# Fitting a nanobody to a Pseudomonas carrier domain

How does a binder cover greasy side chains while satisfying the polar groups scattered among them? That is the problem at this site on a Pseudomonas carrier domain-containing protein, where leucines and isoleucines lie beside histidines, a glutamate and exposed loop backbone. The binder is a nanobody, with three binding loops, CDR1 to CDR3, on a supporting framework.

Target sequence: MNRTDIQLYIHSTIEQQLAAQQSDAPHLDLAQLFNCLERLFGVQLDPDRVLRQVSTINDLSRVIQSMTLPDRASA

Starting nanobody: EVQLVESGGGLVQAGGSLGLSCSASGLVSTILLVGWYRQAPGKQREFVARIWNDGLLGYADTVKGRFTISRDNAKNTVYLQMNSLKPEDTAVYYCSSLTLRSESYWGQGTLVTVSS

All structures here are models, and all binding outcomes are computed rather than measured. Residues are numbered sequentially along each chain, without an antibody numbering scheme. Each round edits the best nanobody so far, called the parent.

## CDR2 and the target's helical face

Round 1. Could Trp52Tyr + Asn53Asp + Ser102Asn cost the binder some of its grip?

Prediction: No, the grip tightens, and this becomes the parent. In CDR2, Tyr52 covers less than tryptophan did but keeps the hydrogen bond to target Glu15. Asn53 only grazed target Thr56, whereas Asp53 hydrogen-bonds to it and to the backbone of target Ile57 and Asn58. In CDR3, Asn102 trades packing on target Leu30 for His27. The aspartate's new bonds may explain the gain, though the edits act together.

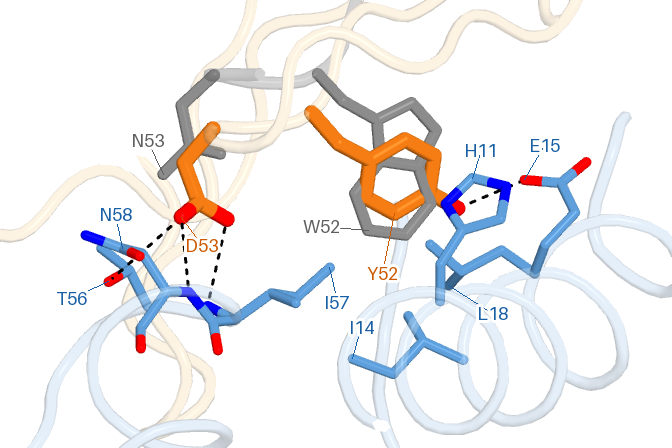
Trp52Tyr and Asn53Asp near target His11, Glu15, Thr56 and Ile57, with old side chains gray, new ones orange and target residues blue. The close-ups each come from a single predicted structure, whose polar contacts are dashed; the text counts only contacts that most of the models share.

Round 2. Is Tyr52Val + Leu98Phe + Thr99Val + Arg101Asn likely to strengthen binding?

Prediction: No, it probably weakens it greatly. No reliable complex emerges. Valine lacks the ring that covered target His11, Ile14 and Ile57, and asparagine may be too short to replace Arg101's bonds to the target backbone, but neither can be singled out.

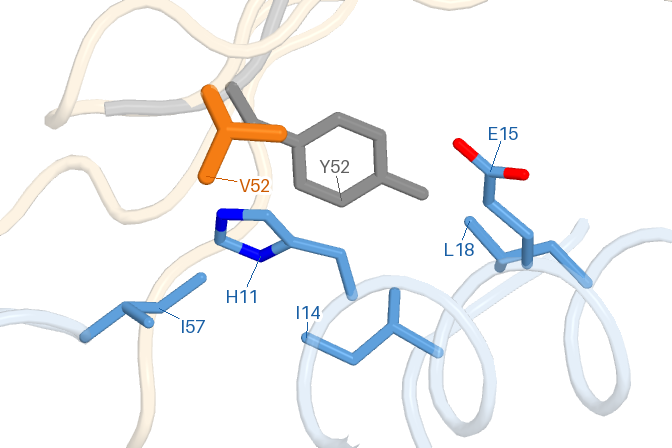
Tyr52Val beside target His11, Ile14, Glu15 and Ile57.

Round 3. True or false: with Leu33Phe, the binder no longer binds as well as the parent.

Prediction: True, it binds less well. The larger CDR1 side chain packs against target Leu18 and Pro26, but binder Leu32 loses target Thr56 and binder Asp54 loses target Ile57. The ring may gain its contacts at their expense.

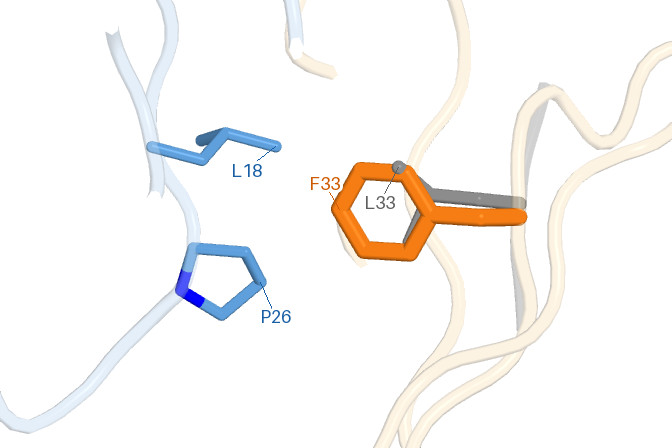
Leu33Phe with target Leu18 and Pro26.

Round 4. Should Thr30Ser + Tyr52Phe + Leu56Val + Asn102Gly be considered a gain-of-binding variant?

Prediction: No, it loses a great deal of binding. Lacking a hydroxyl, Phe52 cannot hydrogen-bond to target Glu15. Ser30 lets go of target Ser55, and Gly102 loses the bond to target Leu28, although Val56 still meets target His11. Several losses probably add up.

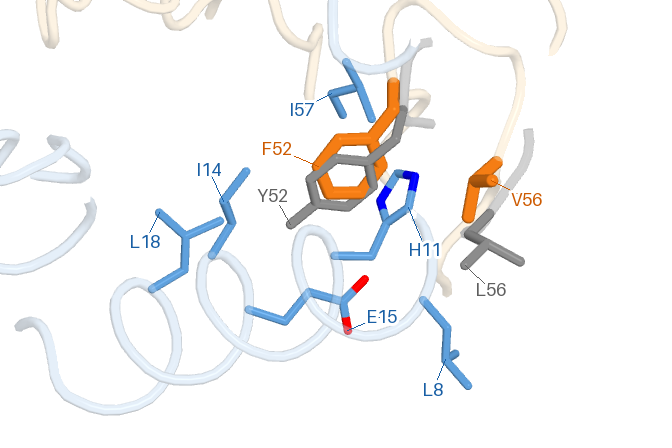
Tyr52Phe and Leu56Val near target His11, Ile14 and Glu15.

## The polar contacts of CDR2 and CDR3

Round 5. Could Ser29Phe + Asp54Thr + Arg101Glu + Asn102Pro loosen the binder's hold?

Prediction: Yes, the hold loosens. Thr54 adds a hydrogen bond to target His11, while Phe29 stays peripheral. Glu101, however, cannot donate the hydrogen bonds that arginine gave the backbone of target Leu51 and Val54, and Pro102 loses the bond to target Leu28. These CDR3 losses plausibly outweigh the gain.

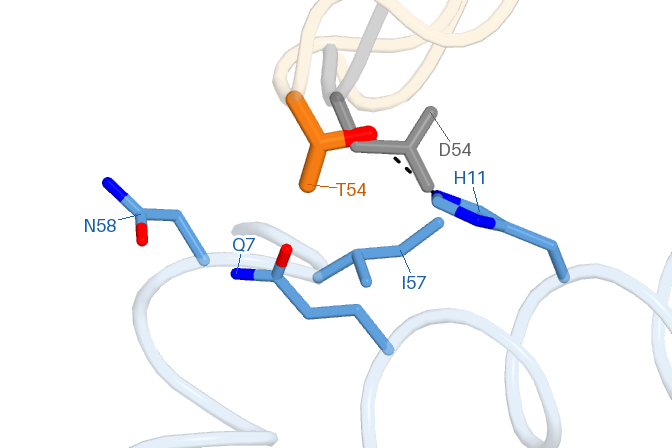
Asp54Thr near target Gln7, His11 and Ile57.

Round 6. Is Leu57Ile + Gly58Glu + Asn102Ser likely to improve binding?

Prediction: No, it probably weakens it. Binder Ile57 makes no lasting contact, and Ser102 keeps the bond to target Leu28. Glu58 puts a negative charge beside target Glu15, whose salt bridge with binder Arg50 disappears, so repulsion may contribute.

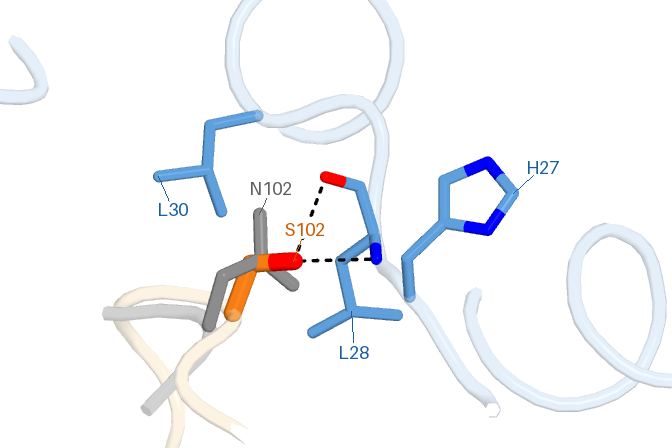
Asn102Ser beside target His27, Leu28 and Leu30.

Round 7. True or false: with Thr30Arg + Tyr52Trp + Leu56Arg + Asn102Asp, the binder falls short of the parent.

Prediction: True, it binds far less well. Asp102 gains a hydrogen bond to target His27, Arg56 stays on target His11, and Arg30 only brushes target Ser55. Trp52 loses the Glu15 bond and Ile57 packing on the target, and binder Asp53 parts from target Thr56. The bulkier ring may unsettle CDR2 in this setting.

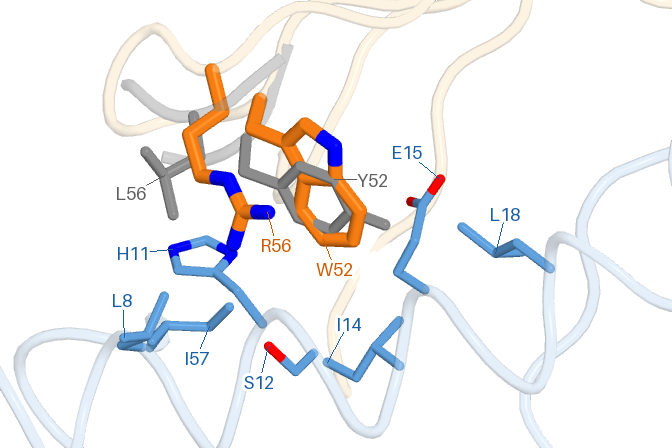
Tyr52Trp and Leu56Arg near target His11, Glu15 and Leu18.

Round 8. Should Leu33Tyr + Tyr52Thr + Leu100Gly + Arg101Lys count as a gain-of-binding variant?

Prediction: No, binding falls sharply. The model finds no dependable pose, so contacts cannot assign blame. Chemically, Thr52 removes the aromatic ring, and Gly100 removes the side chain that lay against target Leu51 and Ser55.

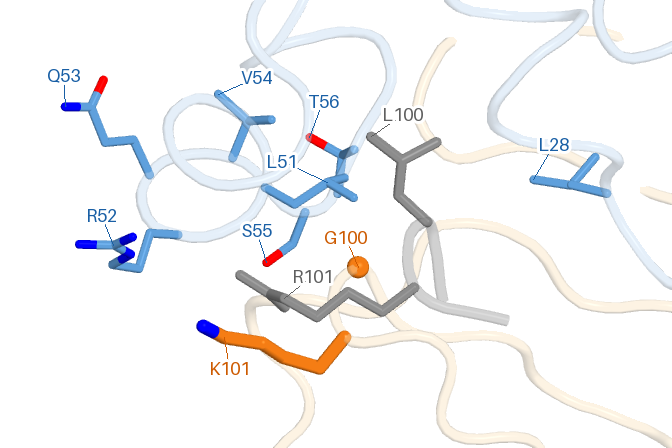
Leu100Gly and Arg101Lys, laid onto the parent's pose, near target Leu51, Val54 and Ser55.

Round 9. Could Asp53Gln cost the binder some of its grip?

Prediction: Yes, the grip loosens. Glutamine keeps none of the aspartate's bonds to target Thr56, Ile57 and Asn58. A short, negatively charged side chain seems to suit the backbone NH groups at the start of this target helix better than a longer, neutral one.

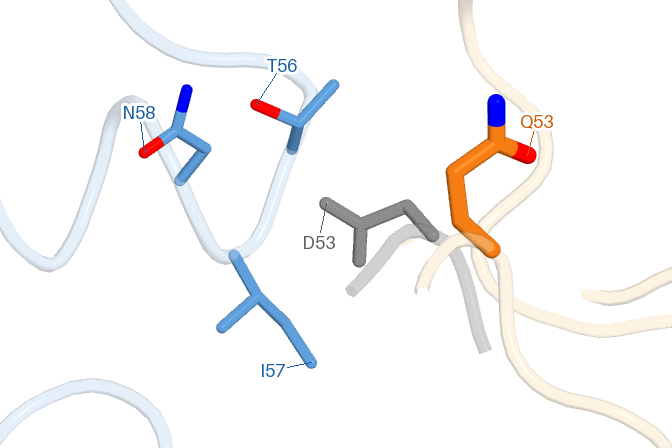
Asp53Gln beside target Thr56, Ile57 and Asn58.

## CDR3 and the target loop around Pro26

Round 10. Is Ser96Thr likely to strengthen binding?

Prediction: Yes, likely, and the edit is carried forward. At the base of CDR3, serine only skimmed target Pro26, while threonine, one methyl larger, packs against it. Framework Tyr37 also gains target Ala25, and framework Arg45 bonds to the backbone of target Asp24, suggesting a snugger fit along this loop.

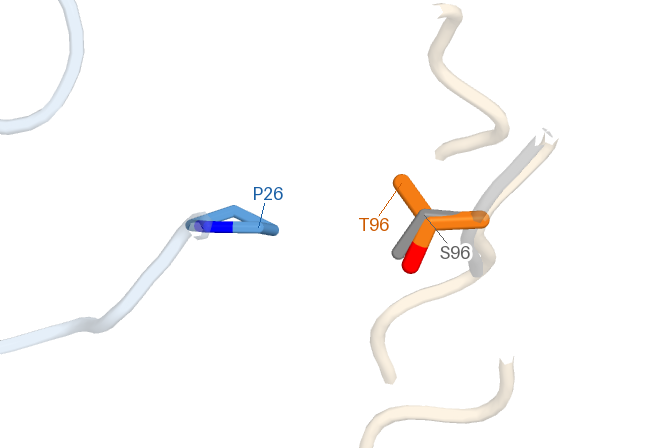
Ser96Thr next to target Pro26.

Round 11. True or false: with Asn102Ser, the binder no longer matches the parent.

Prediction: True, it binds less well. Both side chains pack on target Leu28 and bond to its backbone, so local contacts do not explain the drop. Elsewhere, binder Thr30, Leu32 and Tyr37 each lose a contact, hinting that asparagine helps seat the whole nanobody.

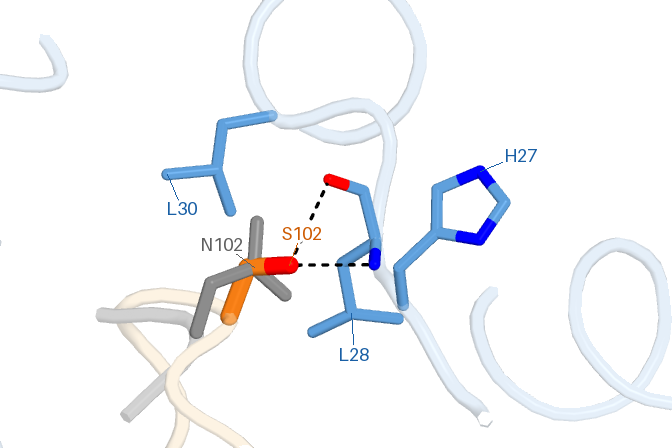
Asn102Ser with target His27, Leu28 and Leu30.

Round 12. Should Val28Ile + Thr30Ser + Tyr52Phe + Asn102Ser be considered a gain-of-binding variant?

Prediction: No, it loses binding by a wide margin. Binder Ile28 stays off the target, and Ser30 slackens against target Ser55. Phe52 again lacks the bond to target Glu15 and also leaves target Ile14 and Ile57. These losses probably compound the cost already seen for Ser102.

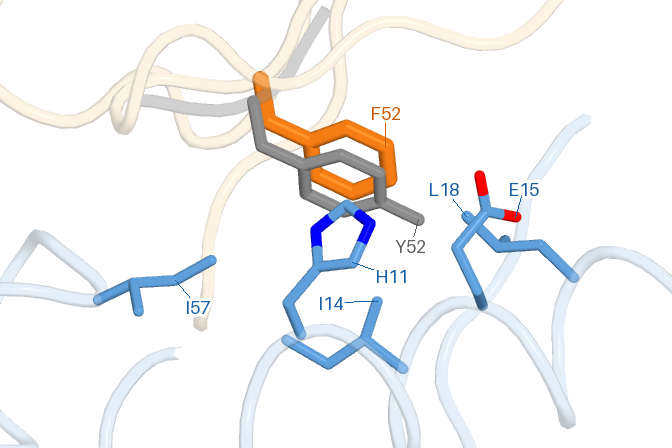
Tyr52Phe among target His11, Ile14, Glu15, Leu18 and Ile57.

Round 13. Could Thr30Ser + Asp54Leu + Leu57Tyr + Thr96Lys weaken the binder's hold?

Prediction: Yes, the hold weakens greatly. The nanobody shifts position, and Leu54 moves from target Ile57 to His11 and Glu15. Ser30 and Tyr57 offer little contact, and Lys96 loses target Pro26. A long, charged lysine may fit poorly where threonine nestled.

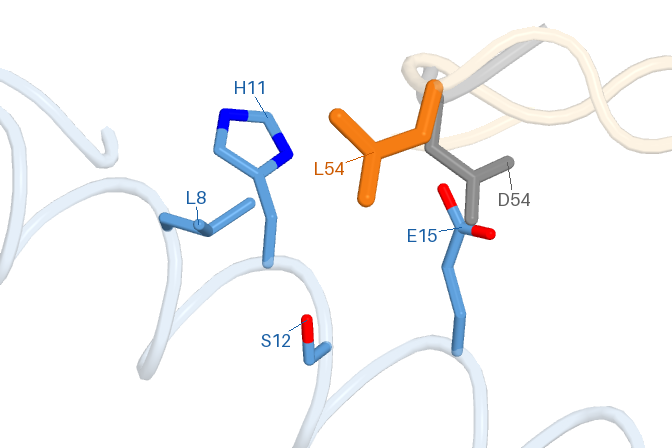
Asp54Leu, with the parent laid onto the new pose, near target His11 and Glu15.

## CDR1, CDR2 and the rim near target His11

Round 14. Is Thr30Arg + Leu33Phe + Gly55Ser + Leu56Arg likely to strengthen binding?

Prediction: Yes, likely, making this the new parent. Arg56 spans target Leu8 as well as His11, Phe33 packs on target Leu18 and Pro26, and Arg30 keeps target Ser55. Binder Ser55 makes no steady contact, and binder Thr96 loses target Pro26. Phe33 alone was unfavorable, and both arginines appeared in round 7, so context evidently matters.

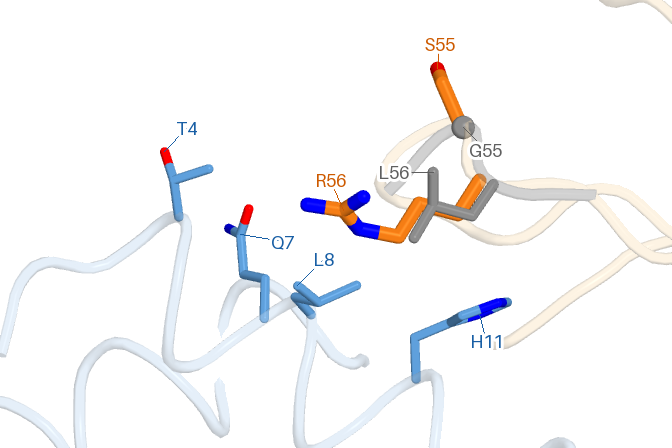
Leu56Arg and Gly55Ser near target Thr4, Gln7, Leu8 and His11.

Round 15. True or false: with Phe33Gln + Asp53Leu + Leu100Met, the binder no longer binds as well as the parent.

Prediction: True, it binds much less well. Met100 reaches further, adding target Thr56 and Leu60. Polar Gln33, however, gives up the packing on target Leu18 and Pro26, and Leu53 cannot make the aspartate's hydrogen bonds. Round 9 suggests that losing Asp53 accounts for part of the drop.

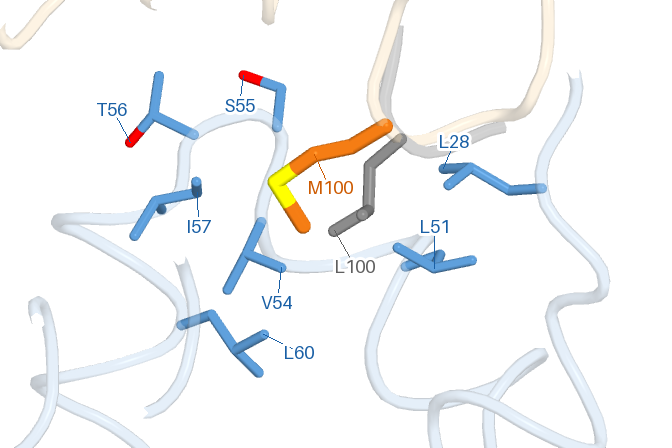
Leu100Met near target Leu51, Ser55, Thr56 and Leu60.

Round 16. Should Arg56Leu be considered a gain-of-binding variant?

Prediction: No, it loses binding. Leucine touches target Leu8 and His11 just as arginine does, so the contacts leave the difference unexplained. The reversal does show that Arg56 contributes in this parent.

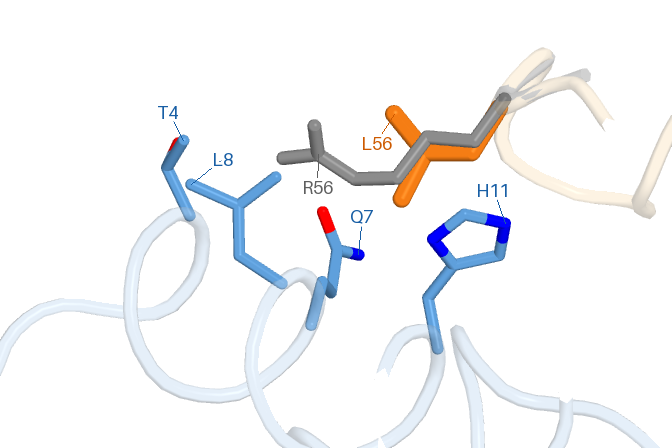
Arg56Leu beside target Leu8 and His11.

Round 17. Could Arg56Lys cost the binder some of its grip?

Prediction: Yes, the grip loosens. Lysine keeps the positive charge and the same two target partners, so charge alone is not enough. Arginine's flat guanidinium group may lie better against the helix than either lysine or leucine can.

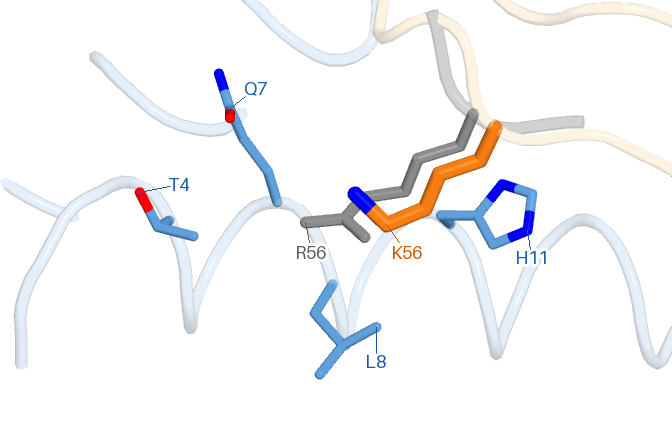
Arg56Lys beside target Leu8 and His11.

Round 18. Is Asp54Trp likely to improve binding?

Prediction: No, it probably weakens it. Tryptophan packs on target Gln7 and His11 instead of Ile57. Binder Tyr52 also loses target Ile57, and binder Asp53 loses its bond to target Thr56. The bulky ring seems to draw CDR2 away from that patch.

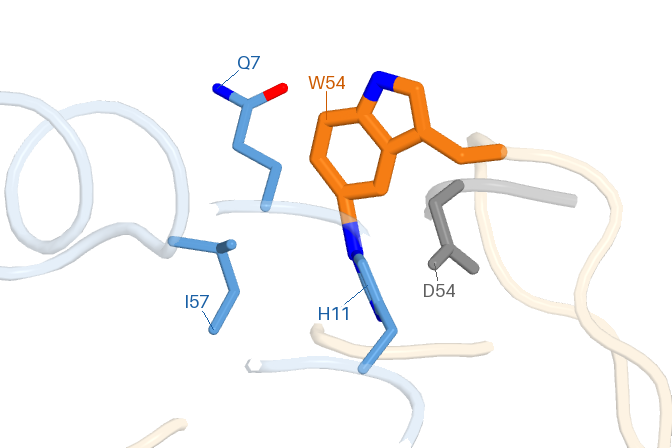
Asp54Trp, with the parent laid onto the new pose, near target Gln7, His11 and Ile57.

## What this target wants

The best design is the one from round 14, which also carries the edits of rounds 1 and 10. Its interface is modeled with confidence, and it is predicted to bind far better than the starting nanobody.

Final nanobody: EVQLVESGGGLVQAGGSLGLSCSASGLVSRILFVGWYRQAPGKQREFVARIYDDSRLGYADTVKGRFTISRDNAKNTVYLQMNSLKPEDTAVYYCTSLTLRNESYWGQGTLVTVSS

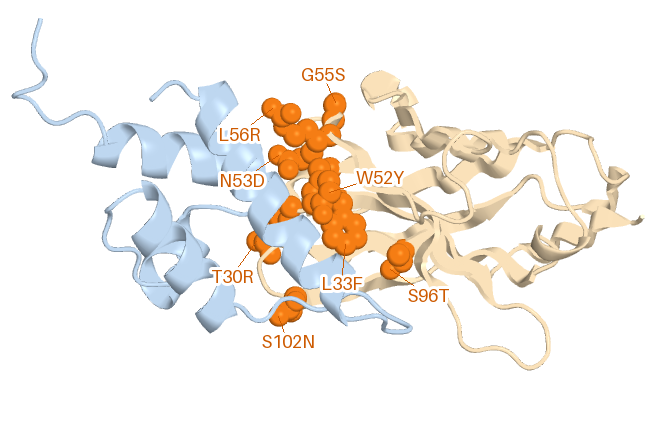
The whole final complex, with the target pale blue, the binder pale orange and side chains that differ from the start as orange spheres.

In CDR2, the predictions favor Asp53 against the backbone of target Ile57 and Asn58, a compact Asp54 beside it, and Arg56 over target Leu8 and His11. Target Glu15 is served by a salt bridge from binder Arg50 and a hydrogen bond from binder Tyr52, whose ring covers target His11, Ile14 and Ile57. Every replacement of that tyrosine fares badly, though always alongside other edits.

In CDR3, they favor a small Thr96 and Asn102 at the backbone of target Leu28. The best design also keeps nonpolar Leu98 on target Pro26 and Leu28, with Leu100 and the hydrogen-bond donor Arg101 at target Leu51. Framework Tyr37, Arg45 and Trp106 hold the target loop from Asp24 to Pro26. In CDR1, Phe33 is favored only as part of a combination, and Leu32 loses its contact with target Thr56 in many of the weaker models.

The predictions argue against an acid beside target Glu15, bulk at binder position 54, a long charged side chain at 96, and stripping hydrogen-bonding groups from 52, 53, 101 or 102. Extra contacts are a poor bargain when they displace those that seat the nanobody.